# Reshaping an antibody interface with HPr

The starting design is an antibody Fv that sits across helices, loops and strands of phosphocarrier protein HPr from Clostridiaceae. All structures and binding outcomes here are computed, and none is measured in an assay.

Target sequence: MIRKEFVIRNELGLHSRAAALFVKTTNKFMSDIFIERQDEKVNAKSIMGIMALGISKNSKITIVIDGPDEMEAIKALEKVINEDLLNL

Starting design: VH: QVQLVQSGAEVKKPGSSVKVSCKASGGTISDYLISWVRQAPGQGLEWMGGIITFADFTNYAQKFQGRVTITADESTSTAYMELSSLRSEDTAVYYCARTTTVYSGEAGLYIWGQGTMVTVSS VL: DIQMTQSPSTLSASVGDRVTITCRASQSIRSELAWYQQKPGKAPKLLIYKASTLESGVPSRFSGSGSGTEFTLTISSLQPDDFATYYCQQGYNFPYTFGGGTKVEIK

The predicted pose of the binder on its target:
């Protein structure tokens, strides 16, 4: 199990096209992936769940990954959050 | 409440394409996952793909990747599913369906269209 | 893809019987499971979502349970209106796959 905190820096946060790219990435992995924010925990593979969290620019979130490919998943999510979302 | 009304039955030849429409009345489609599900005669339900237009999100089941295109026109509140290179095995009822809310995070297809029979025969 | 296996494929029962239908996922889907009822010539009708939450207007004789990989739909006392085909569907990971269906028939 991996728990890692991220700050969302892209202008859209996890909305619109950014949410779509994020969810397309999370759905590639067999591991469970969750976003924890404040008292909320949501399946990070659910596009509707992610959009409902209302994650905006400068939000701090915790991503929890648990499964056989968790190391690959965290690397992919680090790239998406820190690089790909900023280049939309 | 919200209703999904689909286009009428179609008879197609092998190798052609079909485009089925799904119009929402009494509501919008833009913020919801609109799914397409088919059912061959006497067979089970099969999820083909879905779209959320606001998020520019589409997803297709692997079996249909390369043959299915799902689109939407927000100005008319209508979703479309186009299946190309038709074969006899594609003979089925095609349904569109919508989840309950964008914000719930729940899987569940609460609102279903009436279905569109597509028959593929020589 | 997550495969959903329903059992039995066909079930014969009498009015008043307790009916149990099982759905197994090929990997954990936590509680992201829906149950549908379908009658011939009709679109499916949502009965249960999130494994155990009854959809509005669904009779209380229907219940769902389970999490992870094993799920059940129970009809506590079968009524004439309940002879239909039942499907499970996972909503955890795209693509959102269905089980093969369970046809409940009159004995």
């Amino acid at each position: 199990m991996i728990r890692k905190e991220f700050v969302i820096r892209n202008e859209l946060g996890l909305h619109s096209r950014a949410a779509a790219l994020f969810v397309k990435t999370t759905n590639k992995f067999m591991s469970d992936i969750f976003i924890e924010r404040q008292d909320e925990k949501v399946n990070a593979k659910s596009i509707m769940g992610i959009m409902a969290l209302g994650i905006s620019k400068n939000s701090k979130i915790t991503i929890v990954i648990d499964g056989p490919d968790e190391m690959e998943a965290i690397k992919a999510l680090e790239k998406v959050i820190n690089e790909d979302l900023l280049n939309l | 409440q919200v209703q999904l009304v689909q286009s009428g039955a179609e008879v197609k030849k092998p190798g052609s394409s079909v485009k089925v429409s799904c119009k929402a009345s009494g509501g919008t489609i833009s913020d919801y996952l609109i799914s397409w599900v088919r059912q061959a005669p006497g067979q089970g339900l099969e999820w083909m793909g879905g779209i959320i237009t606001f998020a520019d999100f589409t997803n297709y089941a692997q079996k249909f990747q390369g043959r299915v295109t799902i689109t939407a026109d927000e100005s008319t509140s209508t979703a479309y599913m186009e299946l190309s290179s038709l074969r006899s095995e594609d003979t089925a009822v095609y349904y569109c369906a919508r989840t309950t809310t964008v914000y719930s995070g729940e899987a569940g297809l609460y609102i279903w269209g009436q279905g569109t029979m597509v028959t593929v025969s020589s | 893809d997550i495969q959903m296996t329903q059992s039995p494929s066909t079930l014969s029962a009498s009015v008043g019987d307790r009916v149990t239908i099982t759905c197994r996922a090929s990997q954990s889907i936590r509680s992201e499971l829906a149950w549908y009822q379908q009658k011939p010539g009709k679109a499916p009708k949502l009965l249960i979502y999130k494994a155990s939450t009854l959809e509005s207007g669904v009779p209380s004789r229907f219940s769902g349970s389970g999490s992870g990989t094993e799920f059940t739909l129970t009809i506590s006392s079968l009524q004439p209106d309940d002879f239909a085909t039942y499907y499970c569907q996972q909503g955890y990971n795209f693509p959102y796959t269905f089980g093969g269906g369970t046809k409940v028939e009159i004995k």

Numbering runs sequentially along each chain. Antibody residues are marked heavy or light, and unmarked ones are the target's.

The heavy chain rests against S16 and the helical residues A20, I47, M48, M51 and A52. The light chain meets strand residues D32, F34 and N43, along with N27, K45 and I47. Each variant is compared with the template, the best design so far.

## Heavy V102->I and light N93->R

Problem: What follows from enlarging a side chain in each CDR3?

Solution: Predicted affinity increases, and this variant becomes the template. Heavy I102 nestles against M48 and M51, which valine only grazed. Light R93 trades asparagine's hydrogen bond with K45 for bonds to the N27 and F29 backbone, despite the nearby positive charge of K45. Either swap could be responsible.

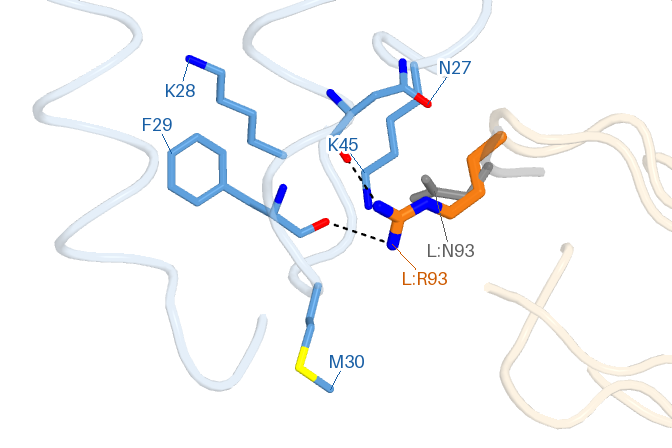
Light N93->R near N27, F29 and K45, with the old side chain gray, the new orange and target residues blue. The close-ups each come from a single predicted structure, whose polar contacts are dashed; the text counts only contacts that most of the models share.

## Heavy T99->D and light R93->N

Problem: What if CDR-H3 gains an acid while light 93 reverts?

Solution: The calculation strongly disfavors the pair. Heavy T99 lay against M48 and light R93 bonded to target backbone, but the variant has no reliable pose from which to read new contacts.

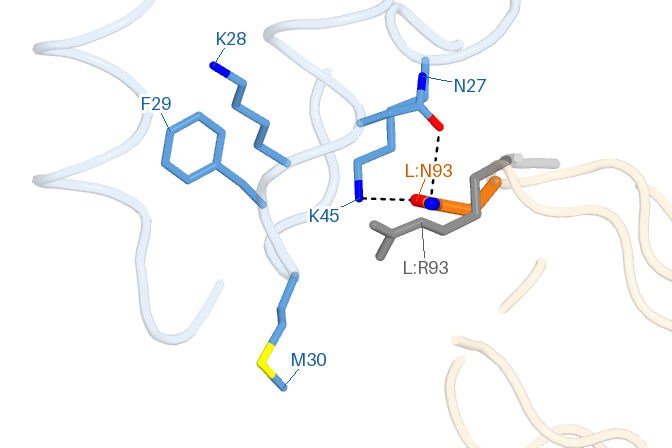
Light R93->N near N27, F29 and K45.

## Heavy L33->I and heavy D56->K

Problem: How do a leucine isomer in CDR-H1 and a charge reversal in CDR-H2 fare?

Solution: The modelled interaction gets much weaker. Heavy 33 moves from M48 to R17, while heavy 56 loses R17, perhaps through charge repulsion. The pose shifts, shedding contacts with S16 and D32.

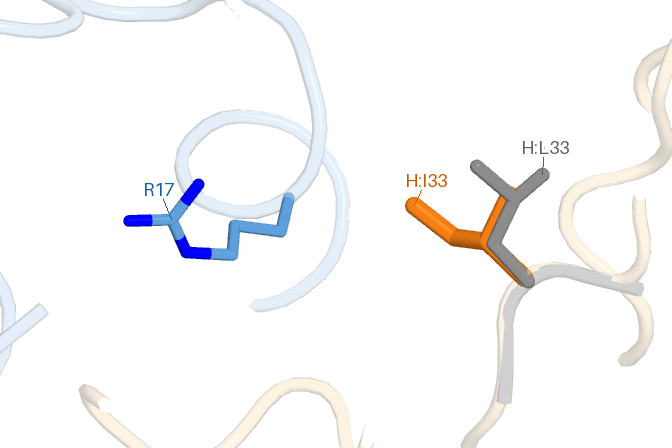
Heavy L33->I near R17, with the old binder laid onto the new pose.

## Light Y92->E

Problem: Can glutamate replace this CDR-L3 tyrosine?

Solution: Predicted affinity decreases sharply. Glutamate keeps the backbone bond to N43 but loses tyrosine's hydrogen bond to D32 and its contact with K45. Neighboring light R93 also loses contacts. An acid probably makes a poor partner for acidic D32.

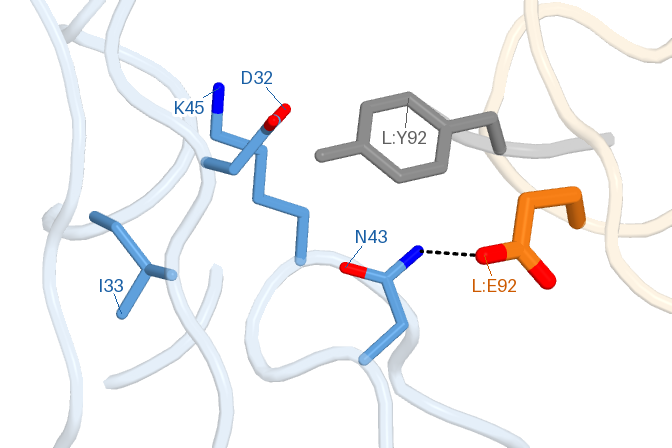
Light Y92->E near D32, N43 and K45.

## Heavy E106->I and light Y92->K

Problem: What about lysine there, with an isoleucine in CDR-H3?

Solution: This variant is expected to be a far weaker binder. Heavy E106 only brushed M48, whereas light Y92 engaged D32, N43 and K45. No dependable pose emerges, leaving the cause unresolved.

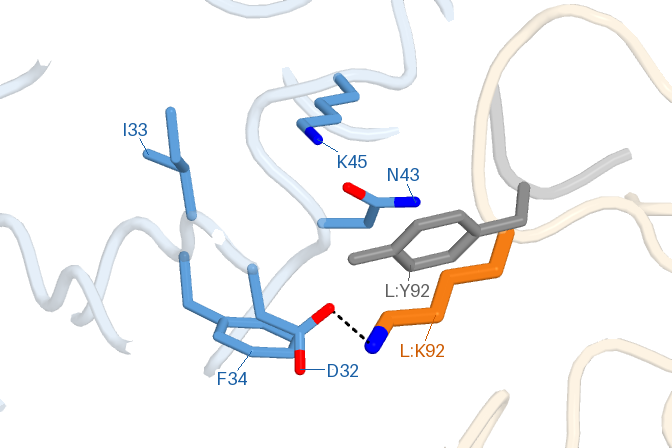
Light Y92->K near D32, N43 and K45.

## Heavy I102->F and light F94->L

Problem: What happens when CDR-H3 gains a ring and CDR-L3 loses one?

Solution: The modelled interaction gets weaker. Heavy F102 touches M48 and M51, as isoleucine did. Light L94 keeps the backbone bond to N27 but leans on that residue instead of I47, possibly costing hydrophobic contact.

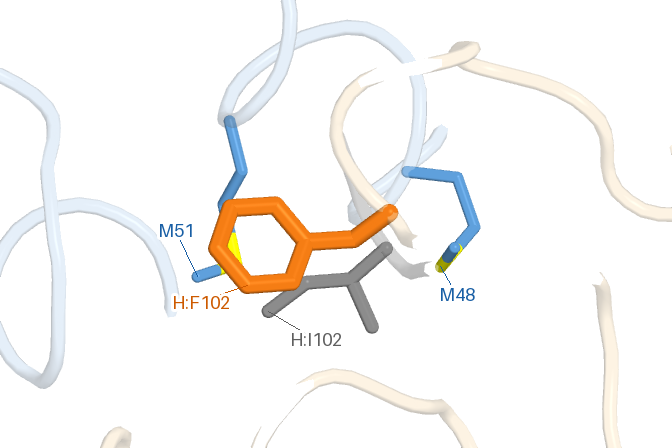
Heavy I102->F near M48 and M51.

## Heavy A55->G and heavy I102->F

Problem: How does the same ring fare alongside a CDR-H2 glycine?

Solution: Predicted affinity decreases steeply. Heavy F102 again meets both methionines, but heavy G55 only skims S16, where alanine sat snugly, and light R93 slips off K45. Glycine may loosen the loop, though neither swap is isolated.

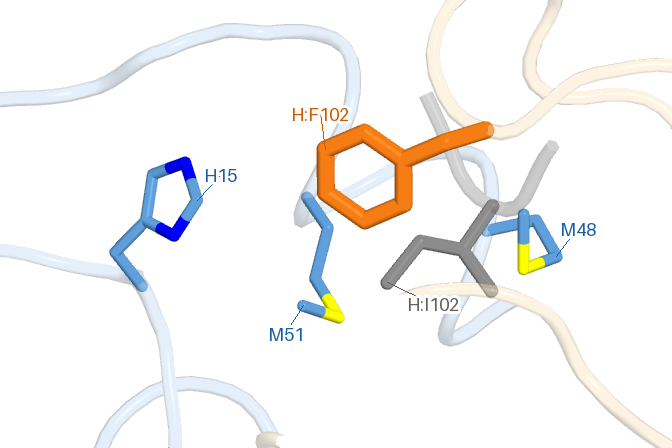
Heavy I102->F near H15, M48 and M51.

## Light F94->L

Problem: What does this CDR-L3 swap do alone?

Solution: It is disfavored by the calculation. Leucine loses both the I47 contact and the N27 backbone bond, suggesting that the larger ring helps seat this loop against the helices.

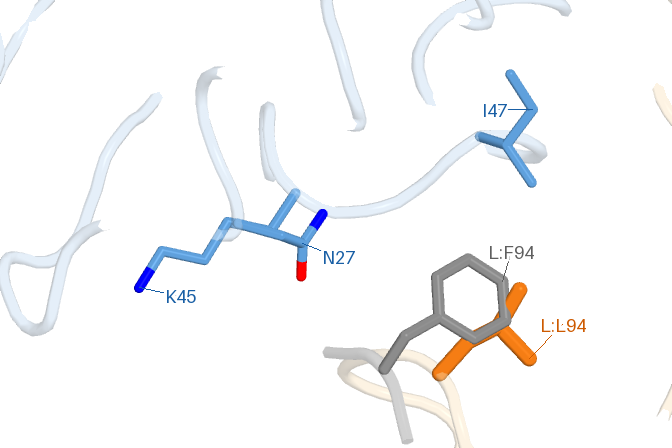
Light F94->L near N27, K45 and I47.

## Heavy A107->D

Problem: Does an acid at this CDR-H3 position matter?

Solution: Predicted affinity is essentially unchanged, so the template stays. Both alanine and aspartate make only glancing contact with M48.

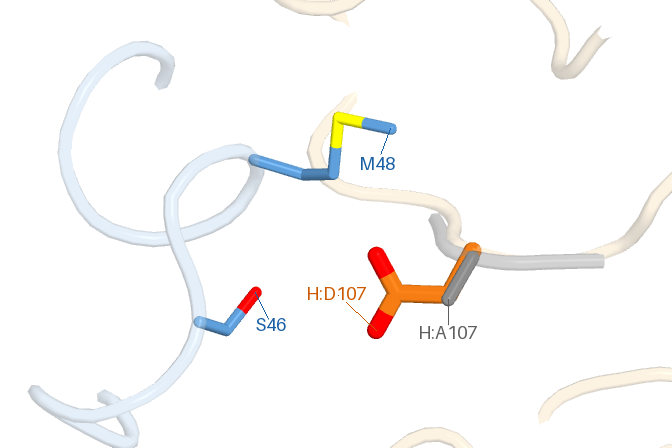
Heavy A107->D near S46 and M48.

## Heavy F54->H and heavy G105->T

Problem: What comes of a more polar CDR-H2 ring and a threonine in CDR-H3?

Solution: A weaker binder is expected. Heavy H54 preserves phenylalanine's contacts with S16. Heavy T105 grazes only G49, where glycine also brushed M48 and A52. These small differences offer no clear explanation.

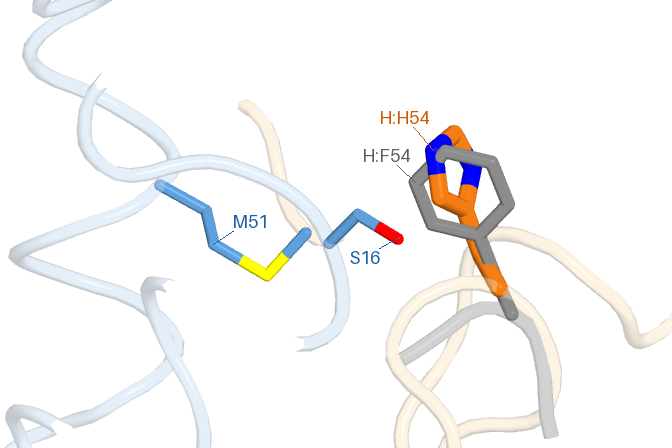
Heavy F54->H near S16 and M51.

## Light R30->Y

Problem: How does tyrosine compare with arginine in CDR-L1?

Solution: The modelled interaction gets stronger, making this the template. Arginine's salt bridge with D32 gives way to a hydrogen bond, and the ring lies against both D32 and F34. Broader packing on this strand plausibly outweighs the lost charge pair.

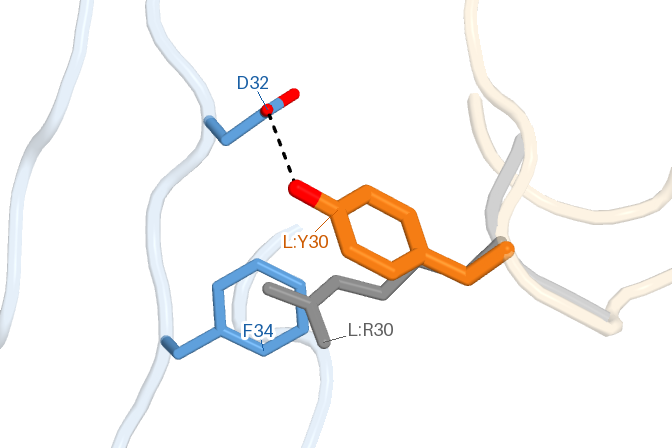
Light R30->Y near D32 and F34.

## Heavy A107->D and heavy G108->A

Problem: What if the CDR-H3 aspartate comes with a neighboring alanine?

Solution: The calculation favors the pair, and both swaps enter the template. Heavy D107 now hydrogen-bonds to S46 and presses against M48, although heavy Y103 leaves M51. Heavy 108 makes no lasting target contact in either form. Alanine may shape the loop to position the aspartate, but the template has also changed since heavy A107->D was tried alone.

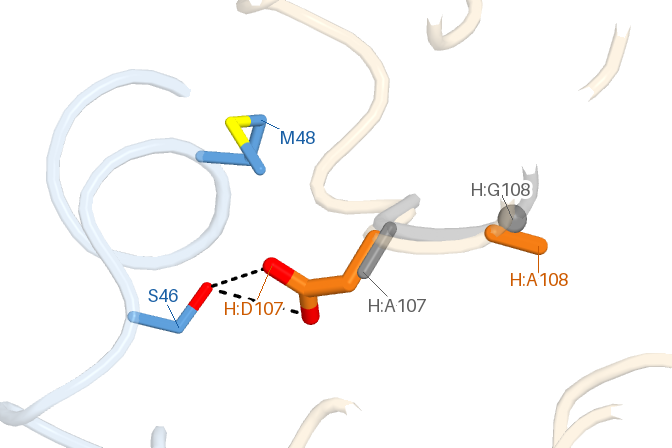
Heavy A107->D and heavy G108->A near S46 and M48.

## Heavy I102->L and light Y92->R

Problem: How do leucine in CDR-H3 and arginine in CDR-L3 perform together?

Solution: Predicted affinity decreases. Light R92 replaces tyrosine's hydrogen bond to D32 with a salt bridge and adds contacts with F34 and N43, while light E32 also reaches N43. However, heavy L102 keeps M48 but loses M51, and heavy D56 leaves R17. New polar contacts do not guarantee a net gain.

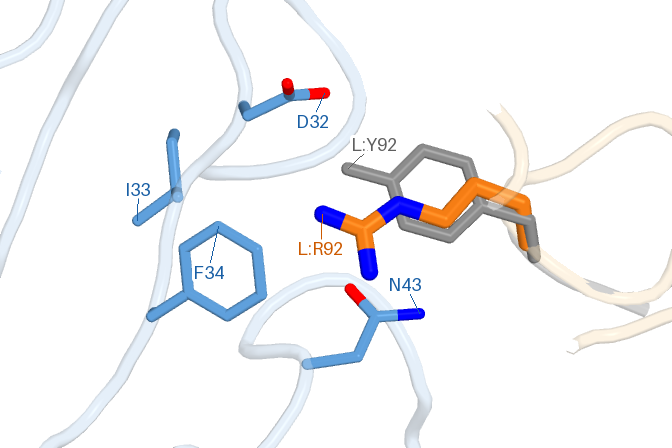
Light Y92->R near D32, F34 and N43.

## Heavy T99->D

Problem: What does this CDR-H3 acid do by itself?

Solution: The modelled interaction gets weaker. Aspartate sits closer against M48 than threonine does in this template, while heavy L33 loses that methionine. A charge may be unwelcome beside this hydrophobic side chain.

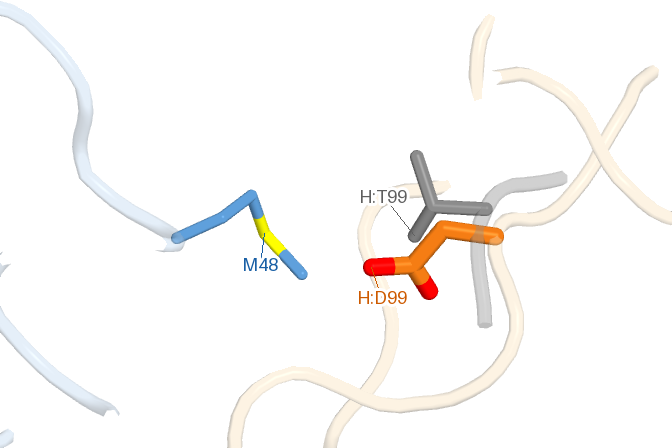
Heavy T99->D near M48.

## Light Y92->T and light Y96->L

Problem: Can smaller residues replace two CDR-L3 tyrosines?

Solution: The variant is heavily disfavored by the calculation. Light T92 retains only the N43 backbone bond, probably being too short to reach D32. Light L96 loses tyrosine's faint touch on M48, the pose moves, and heavy L33 also leaves M48.

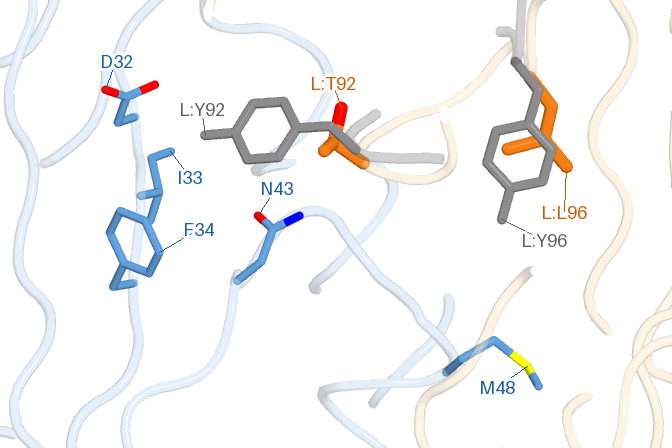
Light Y92->T and light Y96->L near D32, N43 and M48.

## Light Y92->F and light R93->F

Problem: What about adjacent phenylalanines in CDR-L3?

Solution: A much weaker binder is expected. Light F92 lies against D32, F34 and N43 but lacks the hydroxyl to bond with D32. Light F93 keeps K45 but cannot make arginine's bonds to the N27 and F29 backbone. Heavy L33 loses M48 too. Packing apparently cannot replace these polar links.

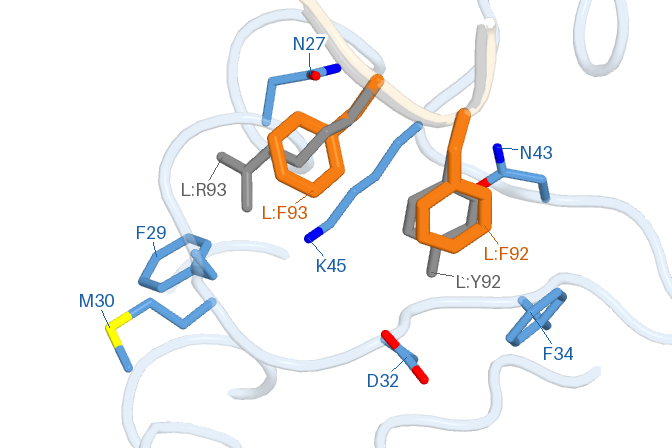
Light Y92->F and light R93->F near N27, F29, D32, N43 and K45.

## What this target asks of a binder

The best design carries heavy V102->I, A107->D and G108->A with light R30->Y and N93->R. Its interface is confidently modelled, and its predicted affinity is far above the start's.

Final design: VH: QVQLVQSGAEVKKPGSSVKVSCKASGGTISDYLISWVRQAPGQGLEWMGGIITFADFTNYAQKFQGRVTITADESTSTAYMELSSLRSEDTAVYYCARTTTIYSGEDALYIWGQGTMVTVSS VL: DIQMTQSPSTLSASVGDRVTITCRASQSIYSELAWYQQKPGKAPKLLIYKASTLESGVPSRFSGSGSGTEFTLTISSLQPDDFATYYCQQGYRFPYTFGGGTKVEIK

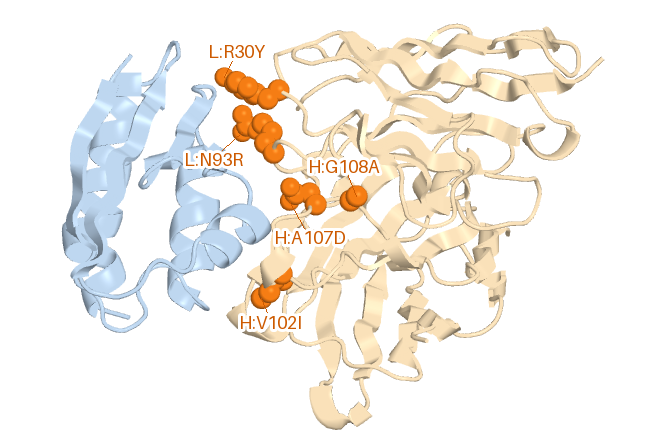
The final complex, with the target pale blue, the binder pale orange and side chains that differ from the start as orange spheres.

The predictions favor hydrophobic cover for the target's helices: heavy L33 and I102 on M48, heavy I102 on M51, and heavy I52, heavy F57 and light F94 on I47. Around this patch, heavy F54 and A55 meet S16, heavy D56 meets R17, and heavy D107, accompanied by heavy A108, bonds to S46.

On the strands, they favor tyrosines at light 30 and 92, combining ring packing with hydrogen bonds to D32. At light 93, the preferred designs carry a long hydrogen-bond donor, arginine, that reaches the N27 and F29 backbone.

The clearest things to avoid, by these predictions, are an acid at light 92 or heavy 99 and leucine in place of the ring at light 94. Every variant replacing light Y92 or heavy I102 is disfavored, though most carry a second swap that may share the responsibility.